Design review: a minibinder for a TIGR02444 family protein

The target is a TIGR02444 family protein from Marinagarivorans algicola, or possibly one domain of it.

Target sequence: MKLWPFCERFYSRKPVEALCLQLQDNHNIYVGLVIWLCWHAAYGRFLNEATFAIAKREFLGADHGMIEQLRSVRKILKSSALADGAAIKSHILAAEILLEKAILERLESYIQLQELTPDSAAFGLLDYLRQHQVPEADRSAQFLYANALACITQ

The site is made of both helices and loops, and it presents aromatic and aliphatic side chains alongside charged residues and exposed backbone. The binder is an 89-residue minibinder with two helices joined by a loop. All structures and binding outcomes described here are computed, and none is measured.

Starting binder sequence: MSELEKLEKEEKEIKSRIKKLGIPLFKYAKRQWKLYTKNKKLGRKSYSPEDQKEYDEIKKKNKELVEKIDKLNDKLEEVLKKIEKIKSQ

Here is the predicted structure of the unmutated complex.
């Protein structure tokens, strides 16, 4: 399964969305990186720390900054009295989704770089959560992994 | 048998082969997750020699399975395009 179809199935699961938003809001975790690491884990793939640092840089490029700005405008529209506010919000959401897809497709191509990396200590979802001081990171990682595996085994 | 019926039979056969290859792939992926979490819970910077050997063997097997599945998905995409073309008449 390609990364974007996986993302759509995985993030549509309410408990997954809820945990990802909690990680984002409380631990400065980027949901796209969580999804990407979950996708790898579901296929039994792990990175190393150097490879993850490069992928994180690609994810946090200018395109991700545009998603954050669009989200801010959409939040303002939620409380706005503009007559066409709901329609404008819908178009902004569609633009956010296209940008998220483009960023995730760029991360997907990074698998080829991982295959060229020398052997080193594994880096995955649990390592990323621990870097951000997530309490009970093992439990959260296992929950996300179980949901990710369910998405690809249907 | 019509062309459409032949293509739909081929579609089902390819999907069945992909599903069968997925069984060992995800079984091995679950084992990789167990090795990963075990070594991280033990605070290890690197896997034990035995776990590293198993991890590497599984990585090779999973790569081979993914390559087979990818080839079948390419064939499936071709079949689906032909079906869509006939049905869009």
């Amino acid at each position: 399964m390609k990364l974007w179809p996986f993302c759509e199935r995985f993030y549509s699961r309410k408990p997954v969305e809820a945990l990802c938003l909690q990680l984002q809001d409380n631990h400065n975790i980027y949901v796209g990186l969580v999804i990407w690491l979950c996708w790898h884990a579901a296929y039994g793939r792990f990175l190393n720390e150097a490879t993850f640092a490069i992928a994180k840089r690609e994810f946090l490029g200018a395109d991700h900054g545009m998603i954050e700005q669009l989200r801010s405008v959409r939040k303002i529209l939620k409380s706005s009295a503009l007559a066409d506010g709901a329609a404008i919000k819908s178009h902004i959401l569609a633009a956010e989704i296209l940008l998220e897809k483009a960023i995730l497709e760029r991360l997907e191509s990074y698998i080829q770089l991982q295959e060229l990396t020398p052997d080193s200590a594994a880096f995955g979802l649990l390592d990323y959560l621990r870097q951000h001081q997530v309490p009970e990171a093992d439990r959260s990682a296992q929950f996300l992994y179980a949901n990710a595996l369910a998405c690809i085994t249907q | 048998m019509s062309e459409l019926e032949k293509l739909e039979k081929e579609e089902k056969e390819i999907k069945s082969r992909i599903k069968k290859l997925g069984i060992p792939l995800f079984k091995y992926a679950k084992r990789q997750w167990k090795l990963y979490t075990k070594n991280k819970k033990l605070g290890r910077k690197s896997y034990s020699p035995e776990d590293q050997k198993e991890y590497d063997e599984i990585k090779k097997k999973n790569k081979e399975l993914v390559e087979k599945i990818d080839k079948l998905n390419d064939k499936l995409e071709e079949v689906l395009k032909k079906i869509e073309k006939i049905k869009s008449q």

At the start, most of the interface lies on the binder's first helix. Its Leu25 and Ala29 rest on target Tyr43, Phe26 lies against the target's C-terminal helix, and Trp33 sits among residues that include target Phe46 and Tyr145. Binder Tyr36 and Lys40 meet the target stretch from Ala122 to Asp127, where a loop runs into a helix. Each trial edits the incumbent, the best design so far, and is judged against it.

1. The Ala29Asp variant shows greatly reduced predicted binding to the target. Binder Ala29, on the first helix, sets its methyl group against target Tyr43, whereas the aspartate variant cannot be placed reliably on the target. A likely reason is that a larger, charged side chain would have to shed its water to fit beside an aromatic ring. Alanine stays.

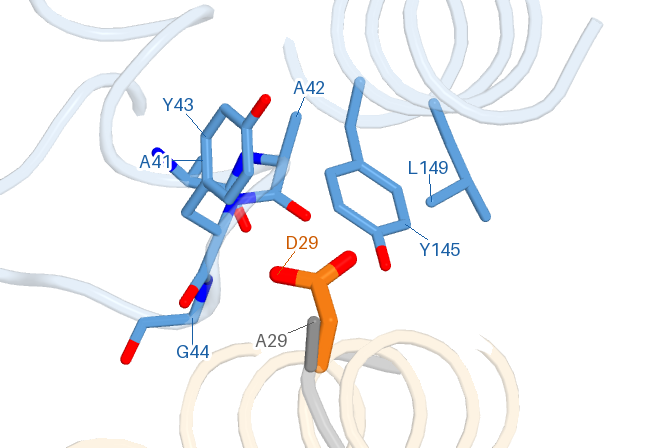
Ala29Asp is laid onto the earlier design's pose, with the old side chain in gray, the new one in orange, and target residues including Tyr43, Tyr145 and Leu149 in blue. These views use one predicted model apiece and draw its polar contacts as dashes; the text goes by what most predictions agree on, which may be fewer bonds.

2. Lys40Glu is predicted to impair binding severely. Binder Lys40, late in the first helix, lies along target Leu126 and Asp127, forms a salt bridge with Asp127 and hydrogen-bonds to the backbone of Ala122. Its own backbone bonds to target Arg130. Glutamate gives up these interactions for a salt bridge with Arg130, and the pose shifts, taking binder Leu25 and Ala29 off target Tyr43 and onto Ile152 and Leu149. The new charge pair apparently cannot replace what lysine provides, and the edit is dropped.

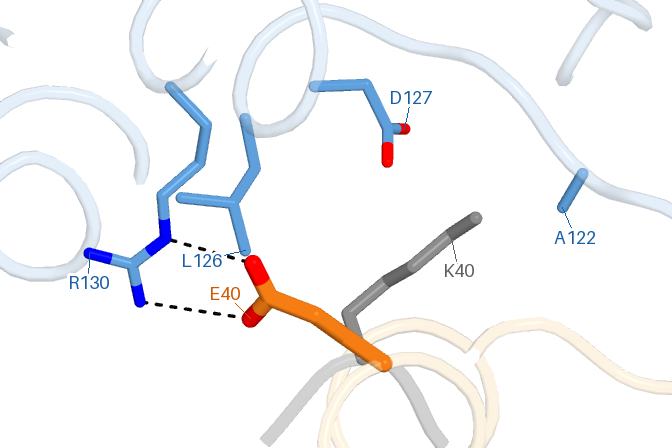
Lys40Glu is shown with target Ala122, Leu126, Asp127 and Arg130.

3. In the modelled complex, Lys40Arg is a strongly affinity-reducing change. Arginine keeps the positive charge that pairs with target Asp127, yet no dependable pose emerges. This suggests that charge alone is insufficient. Lysine's compact amino group may fit between target Asp127 and the Ala122 backbone in a way that a broad, flat guanidinium group cannot. Lysine is retained.

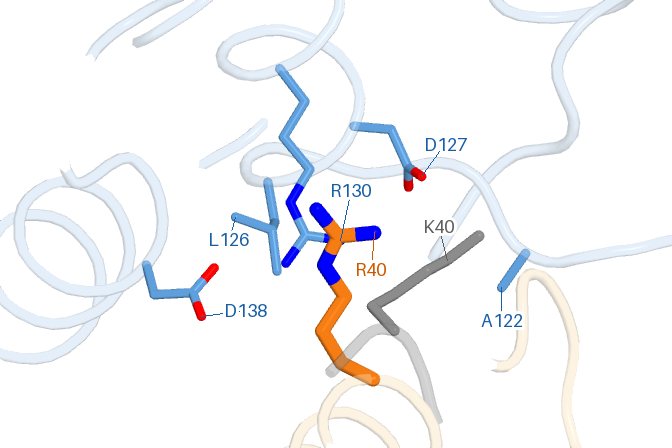
Lys40Arg is laid onto the earlier design's pose near target Ala122, Leu126, Asp127, Arg130 and Asp138.

4. For the Lys63Arg variant, the interface is predicted to bind far worse. Binder Lys63, on the second helix, has no consistent contact with the target, but the arginine variant lacks a trustworthy bound arrangement. The contacts do not explain this result. The edit is discarded.

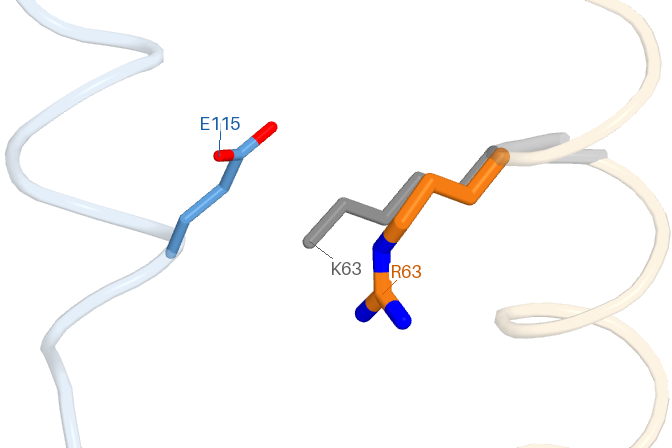
Lys63Arg is laid onto the earlier design's pose, with target Glu115 drawn.

5. Should Trp33Tyr be made, recognition of the target is expected to deteriorate sharply. Binder Trp33, on the first helix, nestles against target Ala41, Phe46, Ala141, Gln142 and Tyr145, and hydrogen-bonds to Gln142. With tyrosine, the binder's placement becomes uncertain. The smaller ring probably cannot both fill the space of the indole and put a hydrogen-bond donor in the same spot. Tryptophan stays.

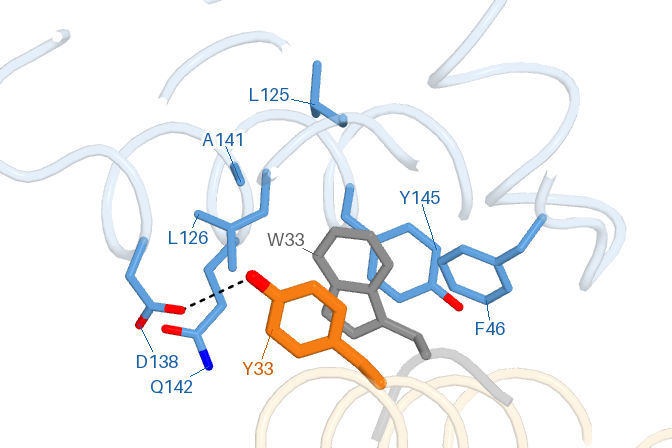
Trp33Tyr is shown among target residues including Phe46, Ala141, Gln142 and Tyr145.

6. With Lys40Val in place, the target is predicted to be engaged worse than by the incumbent. Valine touches target Leu126 and Arg130 and keeps the backbone bond to Arg130, but it cannot make lysine's polar links to Ala122 and Asp127. Elsewhere, the gains include a salt bridge from binder Lys41 to target Asp138, while binder Leu25 and Ala29 leave target Tyr43. The setback is milder than with glutamate or arginine, but all three point to a need for lysine's particular reach, shape and charge. The incumbent stands.

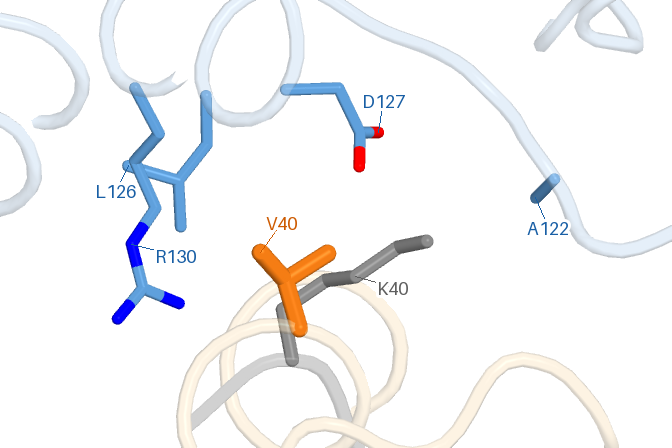
Lys40Val is shown beside target Ala122, Leu126, Asp127 and Arg130.

7. The Gln32Leu variant shows essentially unchanged predicted binding. Binder Gln32, on the first helix, leans on Gly44 in a target loop, and leucine does the same. The glutamine amide makes no hydrogen bond to the target, so there seems to be little to lose, and glycine offers leucine little extra surface to cover. Glutamine is kept.

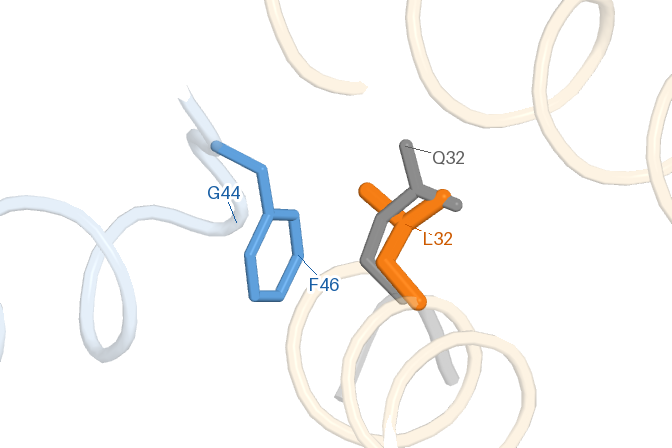
Gln32Leu is shown with target Gly44 and Phe46.

8. Phe26Glu is predicted to improve binding. Binder Phe26, on the first helix, contacts target Leu149, Ile152 and Thr153, and glutamate keeps Leu149 and Thr153. The backbones of binder Ala29 and Lys30 gain hydrogen bonds to target Tyr145, and binder Val66 meets target Tyr43 as Ala29 leaves it. Binder Tyr36 loses its bond to the target Leu125 backbone, and the Lys40 backbone loses its bond to target Arg130. Removing the bulky ring may let the helices settle more favorably, since the new carboxylate has no evident charged partner. This variant becomes the incumbent.

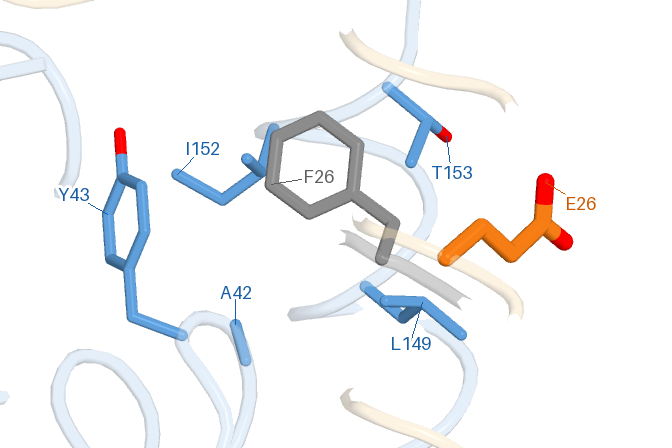
Phe26Glu is shown with target residues including Leu149, Ile152 and Thr153.

9. For the binder in complex with the target, Asp74Glu is computed to be an affinity-neutral change. Neither residue at this second-helix position holds a lasting contact with the target. Lengthening the side chain while keeping its charge presumably leaves the interface undisturbed. The edit is not adopted.

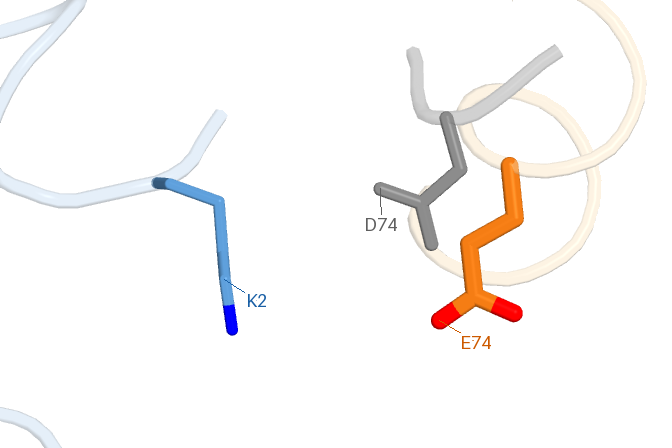
Asp74Glu is shown with target Lys2.

10. For the Gln52Ile variant, the modelled interface binds worse. In the incumbent, binder Gln52 on the second helix rests on target Leu116 and hydrogen-bonds to its backbone. Isoleucine has no polar side-chain group and touches target Pro118 instead. Target Tyr43 gains a hydrogen bond with binder Asp70 but loses contact with Leu25. The missing bond to Leu116 is a plausible cause, and glutamine stays.

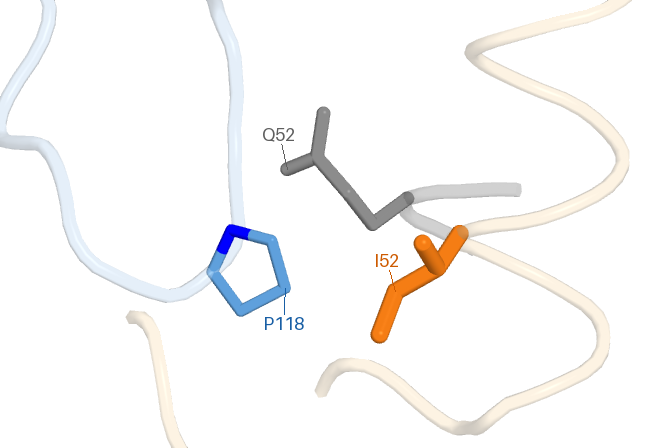
Gln52Ile is shown near target Pro118, with the old binder laid onto the new pose.

11. Should Lys59Leu be made, recognition of the target is expected to continue much as before. Binder Lys59, on the second helix, only grazes target Gln114 and Glu115, while leucine settles against target Arg45 and Leu113. The added packing brings no clear predicted benefit, so a new contact need not mean a better design. Lysine remains.

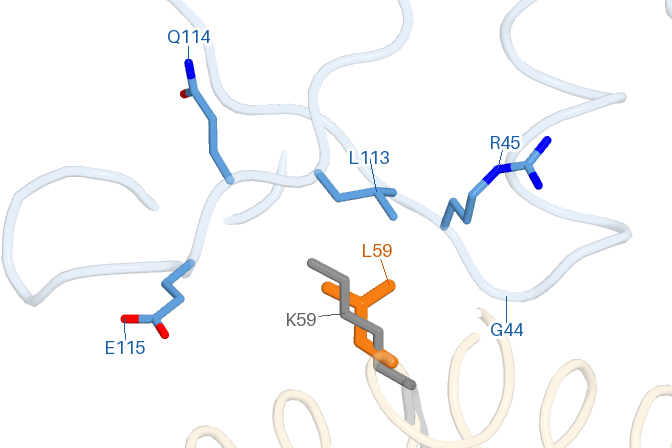
Lys59Leu is shown with target residues including Arg45, Leu113, Gln114 and Glu115.

12. With Tyr55Leu in place, predicted engagement of the target is weaker than the incumbent's. Binder Tyr55, on the second helix, lies against target Phe46 and Leu116 and hydrogen-bonds to the Phe46 backbone. Leucine maintains no contact with the target, although binder Trp33 picks up target Leu125. The position appears to need the reach of the ring, its hydroxyl, or both. Tyrosine is retained.

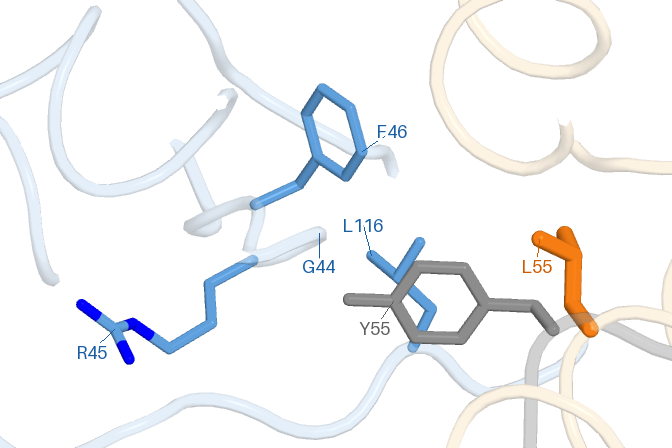
Tyr55Leu is shown with target Gly44, Arg45, Phe46 and Leu116.

13. The Tyr47Leu variant shows much weaker computed binding. Tyr47, in the binder's loop, spans target Leu116 and Ala122, and leucine holds on to neither. The effect also spreads: binder Trp33 loses target Phe46 while gaining Leu125, and binder Leu25 comes off target Tyr43. The loop tyrosine may therefore help seat the first helix as well as supplying its own contacts. The edit is dropped.

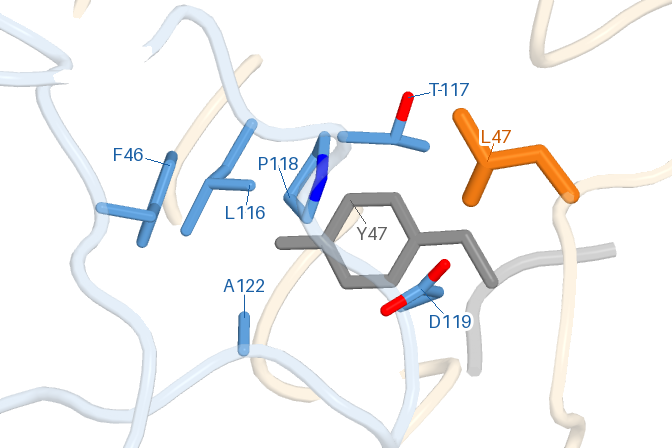
Tyr47Leu is shown with target residues including Phe46, Leu116, Pro118 and Ala122.

14. Val66Leu is predicted to improve binding. Both side chains at this second-helix position rest on target Tyr43. With leucine, binder Ile18 reaches target Thr153, Glu26 hydrogen-bonds to that same threonine, and Ala29 meets target Leu149. In exchange, binder Leu25 leaves target Tyr43, Gln32 leaves Gly44, and Asn62 loses its bond to the Tyr43 backbone. The longer nonpolar side chain may suit the ring better while easing the first helix toward the target's C-terminal helix. The edit is carried forward with Phe26Glu.

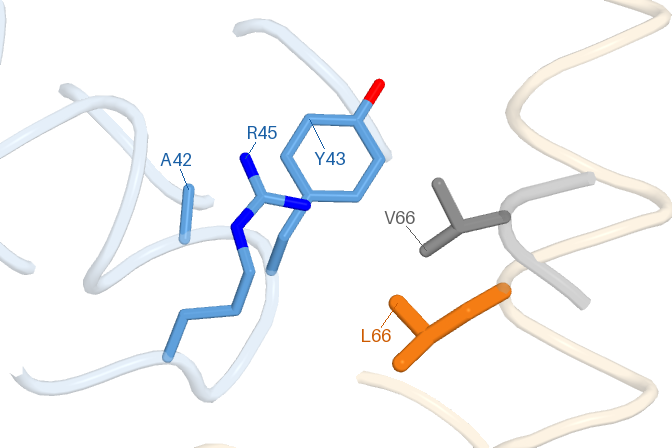
Val66Leu is shown with target Ala42, Tyr43 and Arg45.

15. In the modelled complex, Lys19Arg is an affinity-neutral change. Lysine and arginine alike merely brush target Thr153 from the first helix. Binder Lys40 gains packing against target Ala122, as does Gln52 against Pro118, while the Lys40 backbone bond to target Arg130, present again in the incumbent, is lost. Exchanging positive side chains at this edge seems to matter little, and the incumbent stands.

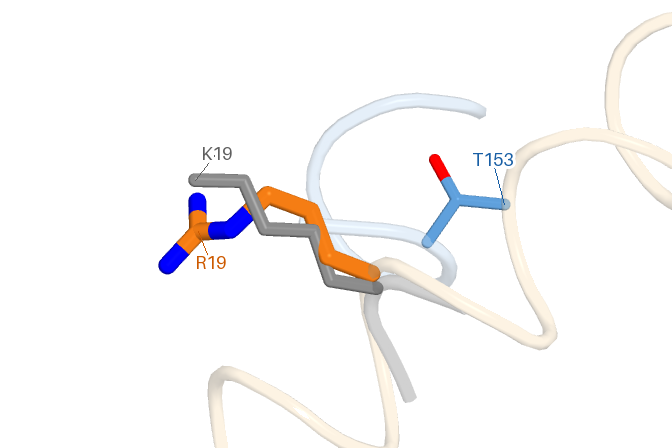
Lys19Arg is shown with target Thr153.

The best design overall is Phe26Glu + Val66Leu. It is predicted to bind far better than the starting design, and its interface is modelled with confidence.

Final binder sequence: MSELEKLEKEEKEIKSRIKKLGIPLEKYAKRQWKLYTKNKKLGRKSYSPEDQKEYDEIKKKNKELLEKIDKLNDKLEEVLKKIEKIKSQ

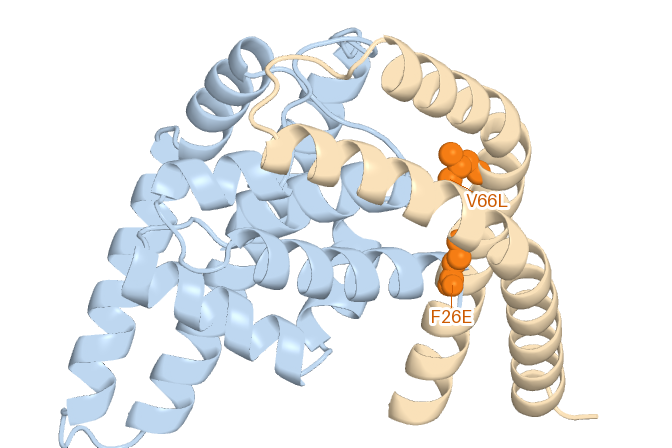
The whole final complex is shown with the target in pale blue, the binder in pale orange, and the side chains changed by Phe26Glu + Val66Leu as orange spheres.

The predictions favor a binder anchored by Trp33, Tyr36 and Lys40 on the first helix. Position 33 calls for a large indole that fits between target Phe46 and Tyr145 and bonds to Gln142. Position 40 calls for lysine, linking target Asp127 to the Ala122 backbone. Tyr36 hydrogen-bonds to target Asp127 and the nearby backbone, though no trial tests it. Binder Tyr47 and Tyr55 supply aromatic reach to target Ala122 and Phe46, and position 52 does better with glutamine than with isoleucine.

Toward the other end of the site, the predictions favor a small residue at binder position 29, glutamate over phenylalanine at 26 beside target Thr153, and leucine over valine at 66 against target Tyr43. The final model also has untested polar links from binder Asp70 to target Tyr43, and from Asn73 and Glu77 to target Arg9. The edits tried at binder positions 19, 32, 59 and 74 offer little. The changes to avoid are aspartate at 29, smaller side chains at 33, 47 and 55, and replacement of Lys40. Even a conservative swap deserves caution, since arginine at either 40 or 63 carries a large predicted cost.